# Substitutions in a minibinder against POP5

The surface of POP5 covered by the binder ran from a group of helices onto the neighbouring strands, with aromatic and aliphatic side chains lying among charged groups and accessible backbone. The target, the ribonuclease P/MRP protein subunit POP5, came from Agaricomycetes, and the binder was an 83-residue minibinder. All structures and binding outcomes described here were computational predictions, not measurements.

Target sequence: MVRFKNRWILVEFLPAPGDPEPTRGAVELTGKHVWAALRQSVIAHFGDTGWGAVGASLSVKYFSPTTNLCIVRVAREPYRIAWAAATLLSSIEGRPCIPNVVHVSGTIKHAQLAAIEHNRTVIARYRAKANTPAAYQDSYASYLETSTQEIESLQD

Starting binder sequence: QISAFELLIEMHKAFIENVRAKGGKDDFMKRLDELFERLESEGIILSEDNIALFYRFKNRFKKNFGLSSYRKILREEIREARQ

The starting binder engaged this surface through helices 1 and 4. On helix 1, F5, E6 and I9 faced the target helix bearing R80, W83, A84 and T87, while H12, I16, V19 and R20 extended the interface over the target's strands. Helix 4 ran from the target's I98, past its L88, to its H45 and F46. Each round compared one substitution with the reference, meaning the best design up to that point.

## Round 1: F5L

In the model, F5L behaved as a severely compromised binder relative to the starting design. The binder's F5 had rested against the target's R80, W83 and A84, but the leucine variant could not be placed reliably on the target. The broad aromatic ring may have supplied packing that this design could not spare. The substitution was dropped.

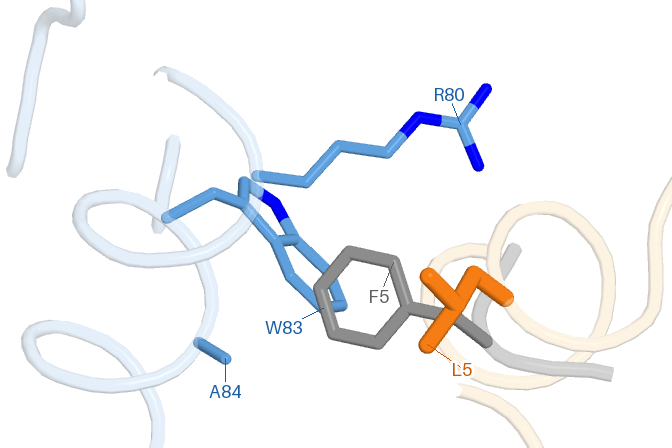
F5L, with the old side chain in gray, the new one in orange, and target residues R80, W83 and A84 in blue. Each close-up shows one of several predicted models, with close polar atoms joined by dashes; only those that persist from model to model count as bonds in the text.

## Round 2: I45M

With I45M, binding was expected to stay level with the reference. Position 45 lay in a binder loop, where neither isoleucine nor methionine touched the target consistently. Elsewhere, the binder's R82 gained a contact with the target's I81, to no evident benefit. The starting design remained the reference.

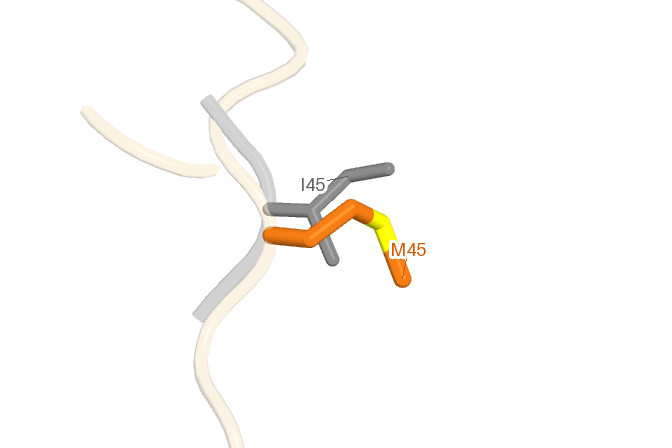
I45M, with no target residue near enough to be drawn.

## Round 3: F5Y

In predicted binding, the F5Y variant was greatly impaired. Tyrosine retained the ring that had met the target's R80, W83 and A84, yet the model found no dependable arrangement of the complex. The added hydroxyl may have been too bulky or too polar for the site, although there were no reliable contacts to confirm this. F5 was kept.

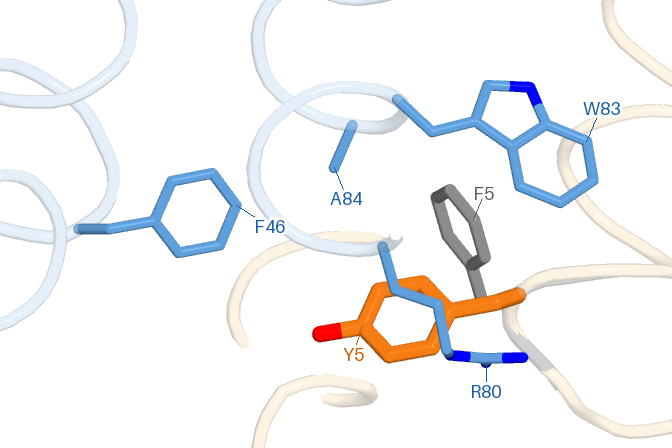
F5Y laid onto the earlier design's pose, with target residues F46, R80, W83 and A84.

## Round 4: I16V

The I16V variant was predicted to bind far more tightly than the reference. On binder helix 1, isoleucine had touched the target's I98 and N100. Valine kept N100 and met the target's L14 instead of I98, while the binder's R20 gained packing against the target's R125. Valine is branched like isoleucine but one carbon smaller, which may have let the helix settle more comfortably against the strands. The variant became the reference.

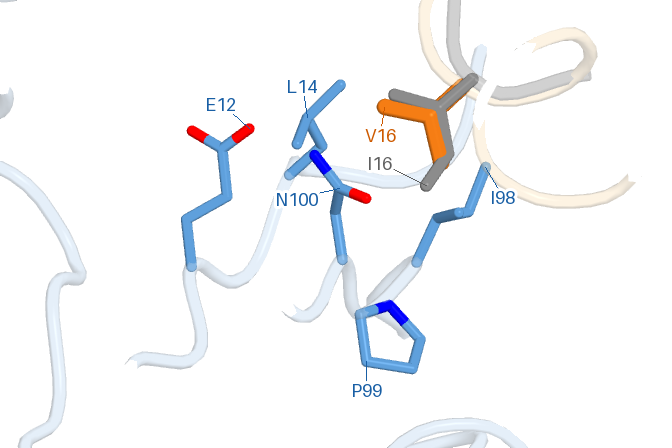
I16V beside target residues E12, L14, I98, P99 and N100.

## Round 5: F5V

The model suggested that F5V strongly hindered recognition of the target. In the new reference, the binder's F5 lay against the target's W83 and A84, whereas valine held no consistent contact. Its short side chain probably could not span the gap to the target helix. The substitution was not retained.

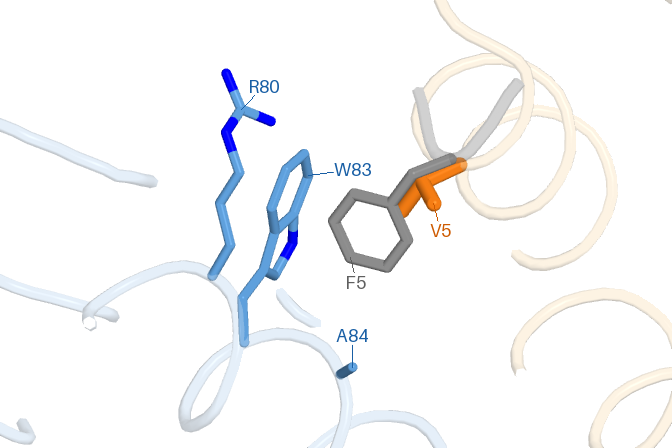
F5V beside target residues R80, W83 and A84.

## Round 6: I9N

Variant I9N behaved as a weaker binder in the prediction. The binder's I9 had lain against the target's W83 and T87. Asparagine still touched W83 and formed a hydrogen bond with it, but lost T87. That bond may not have repaid the cost of removing water from an amide at the interface. The reference kept I9.

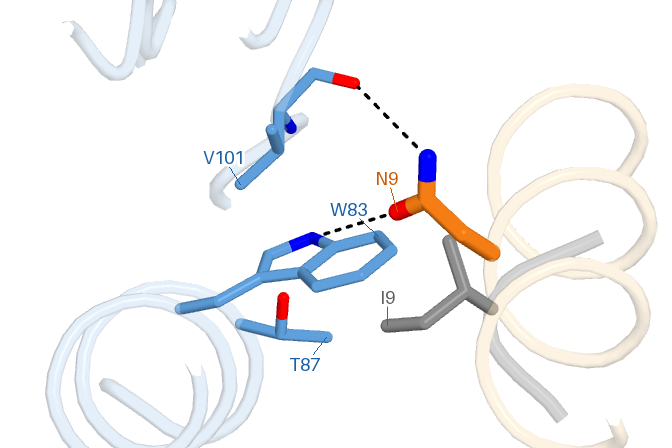
I9N beside target residues W83, T87 and V101.

## Round 7: R82L

Once R82L was introduced, binding was expected to increase over the reference. At the end of binder helix 4, arginine had contacted the target's F46. Leucine kept this contact and also reached the target's R80, which the binder's F5 now touched again as well. A neutral, hydrophobic side chain plausibly suited both the ring of F46 and the aliphatic stem of R80, and it removed a positive charge near that target arginine. I16V+R82L became the reference.

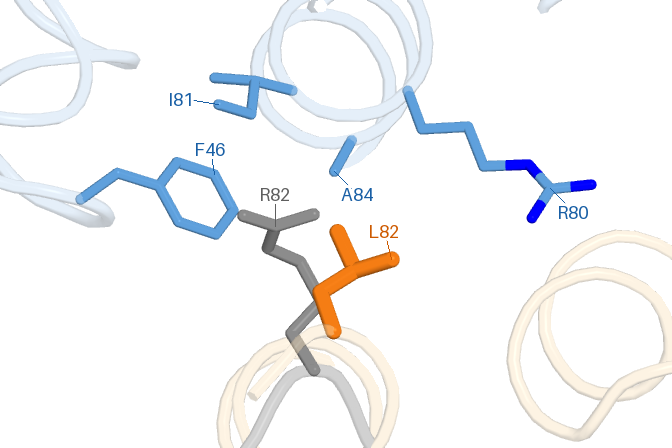
R82L beside target residues F46, R80, I81 and A84.

## Round 8: I9V

Predicted binding was essentially unchanged by I9V. Valine at binder position 9 kept isoleucine's contact with the target's W83 but no longer reached T87, suggesting that the latter contact was dispensable in this design. The substitution was not carried forward.

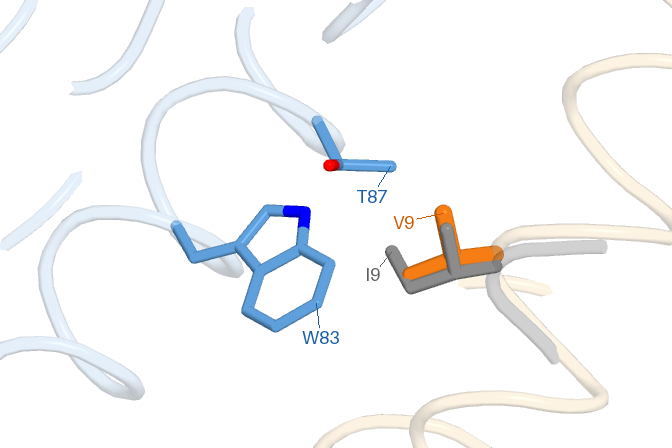
I9V beside target residues W83 and T87.

## Round 9: F5L

Made this time in I16V+R82L, F5L was predicted to be on par with the reference. Leucine retained the target's R80 and W83 but lost A84, which the binder's I78 now touched. The binder's E6 gave up its salt bridge with the target's R80 and lay against W83.

The contrast with round 1 showed that the effect of a substitution could depend on the rest of the design. The two intervening changes may have steadied the interface enough to accommodate a smaller hydrophobic residue. With no gain from leucine, F5 stayed.

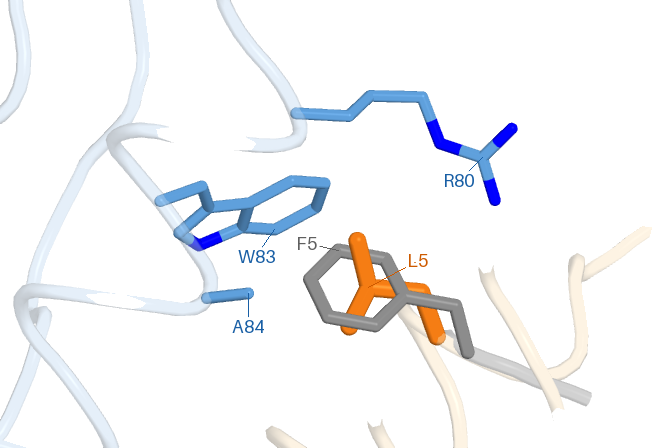
F5L with target residues R80, W83 and A84.

## Round 10: L82K

The model indicated that L82K hindered recognition of the target. Lysine at binder position 82 touched the target's F46 but lost leucine's contact with the target's R80. It thus resembled the original arginine, supporting the inference that a positive side chain was less suitable here than a hydrophobic one. L82 was retained.

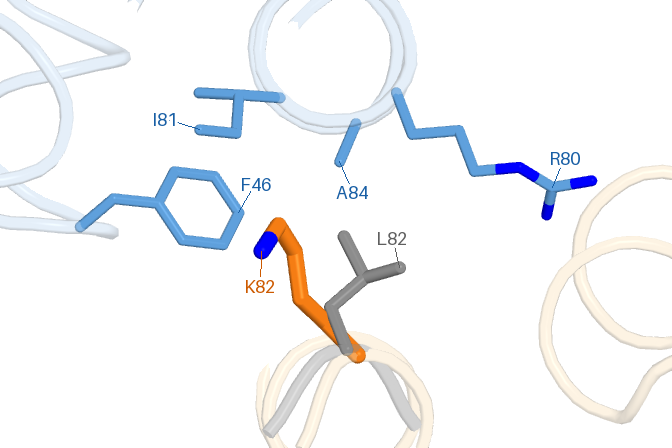
L82K beside target residues F46, R80, I81 and A84.

## Round 11: L74M

As modelled, L74M behaved as a binder equivalent to the reference. Both leucine and methionine at this position on binder helix 4 rested against the target's L88. The two are hydrophobic and similar in size, and the contact apparently accepted either shape. The reference did not change.

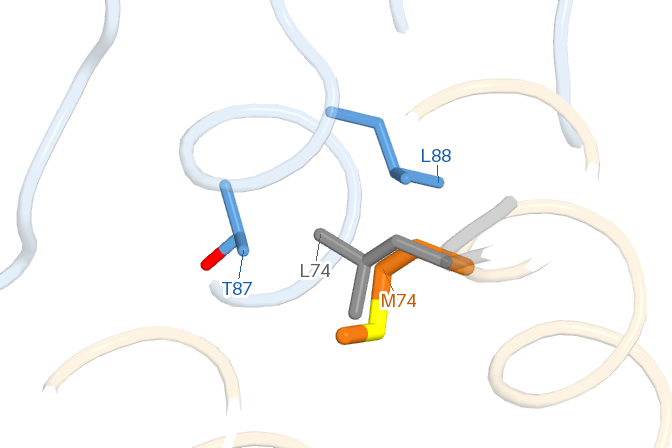
L74M beside target residues T87 and L88.

## Round 12: I9S

With I9S in place, binding was expected to remain about level. Like valine, serine at binder position 9 kept the target's W83 and lost T87. Neither polarity alone nor the loss of T87 therefore readily explained the earlier result for asparagine. Its larger amide may have been responsible, or the design may have been less tolerant before R82L. I9 remained in the reference.

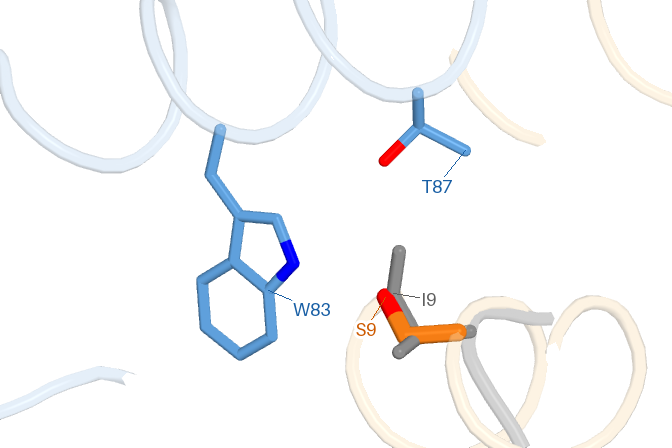
I9S beside target residues W83 and T87.

## Round 13: K13Y

In computed binding, the K13Y variant was about unchanged. The binder's K13 had only grazed the target's N100 and V101, whereas tyrosine formed a hydrogen bond to the backbone of V101. Such a bond often just replaces one made with water, which may explain the lack of benefit. The substitution was set aside.

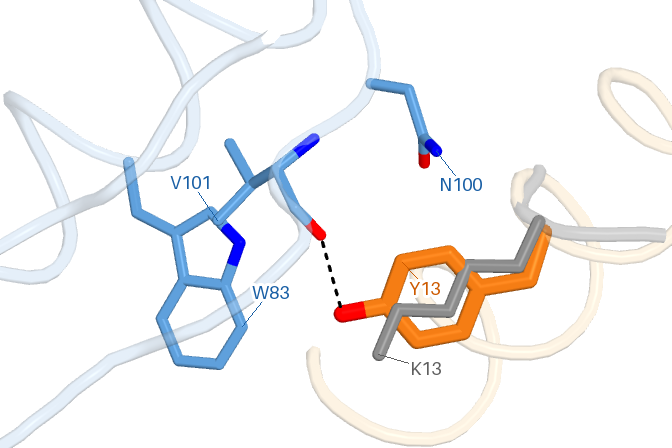
K13Y beside target residues W83, N100 and V101.

## Round 14: R20E

The R20E variant was predicted to bind about as tightly as the reference. The binder's R20 had formed a salt bridge with the target's E12 while lying against the target's like-charged R125. Glutamate reversed this arrangement, pairing with R125 and sitting near E12, and it kept the contact with the target's L14. Either charge thus met both attraction and repulsion, which probably made the exchange an even one. R20 was kept.

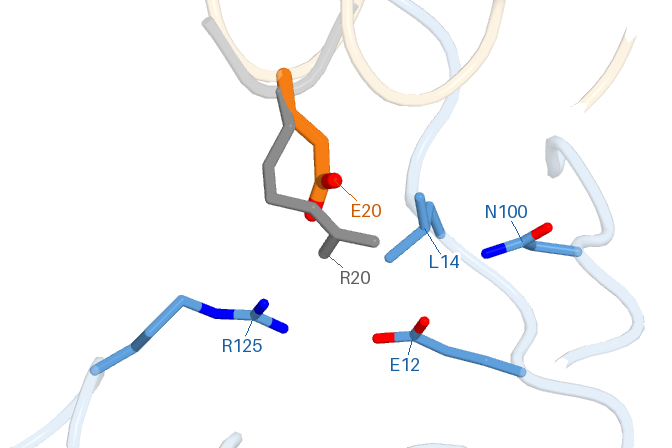
R20E beside target residues E12, L14, N100 and R125.

## Round 15: F5Y

The model suggested that F5Y, now made in I16V+R82L, severely hindered recognition. Tyrosine touched the target's W83 and A84 and formed a hydrogen bond to the A84 backbone, but lost phenylalanine's contact with R80. The binder also lost the salt bridge from its E6 to the target's R80 and the hydrogen bond from its R79 to the backbone of the target's H45. Accommodating the hydroxyl may have disturbed both binder helices, even in a design that had tolerated leucine. The substitution was rejected.

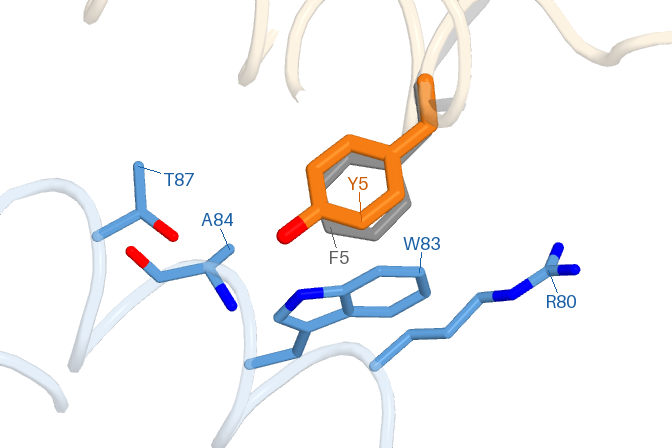
F5Y beside target residues R80, W83, A84 and T87.

## Round 16: E6W

Variant E6W behaved much like the reference in predicted binding. The binder's E6 had formed a salt bridge with the target's R80, and tryptophan made no lasting contact in its place. The bridge therefore seemed to contribute little, as is common for ion pairs exposed to water. E6 was retained.

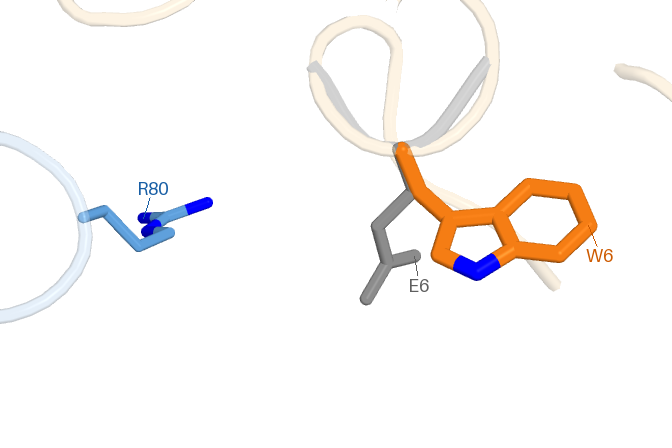
E6W beside target residue R80.

## I16V+R82L and the requirements of the site

The best design of the series was I16V+R82L, which was predicted to bind far better than the starting design and had a confidently modelled interface.

Final binder sequence: QISAFELLIEMHKAFVENVRAKGGKDDFMKRLDELFERLESEGIILSEDNIALFYRFKNRFKKNFGLSSYRKILREEIREALQ

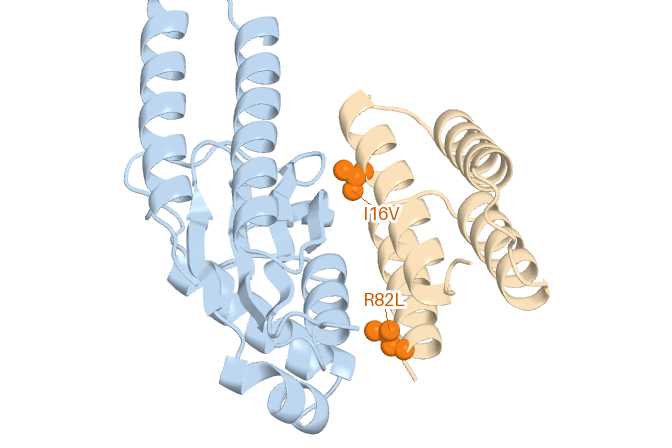
The whole final complex, with the target in pale blue, the binder in pale orange and the side chains changed by I16V+R82L as orange spheres.

The predictions favored a largely hydrophobic interface carried by binder helices 1 and 4, with the clearest preferences at positions 5, 16 and 82. Position 5 was most dependably filled by phenylalanine, against the target's R80, W83 and A84. Position 16 favored valine over the larger isoleucine, beside the target's L14 and N100. Position 82 favored leucine, against the target's F46 and R80.

Other binder positions were more permissive. In the final design, position 9 accepted valine or serine, position 74 methionine, and position 20 either charge, while neither a salt bridge from position 6 nor a hydrogen bond from position 13 gave an evident advantage. The binder's F15, V19 and L67 surrounded the target's I98, its R75 and I78 met the target's H45 and L88 respectively, and its H12, R71 and R79 formed hydrogen bonds to the target backbone. None of these was varied, so their preferences remained unknown.

The predictions argued against tyrosine or valine at binder position 5, where even leucine was tolerated only alongside I16V+R82L. They also disfavored a positive side chain at position 82 and, in the one design where it was tested, asparagine at position 9. Overall, they favored nonpolar side chains of well-matched size over additional hydrogen bonds.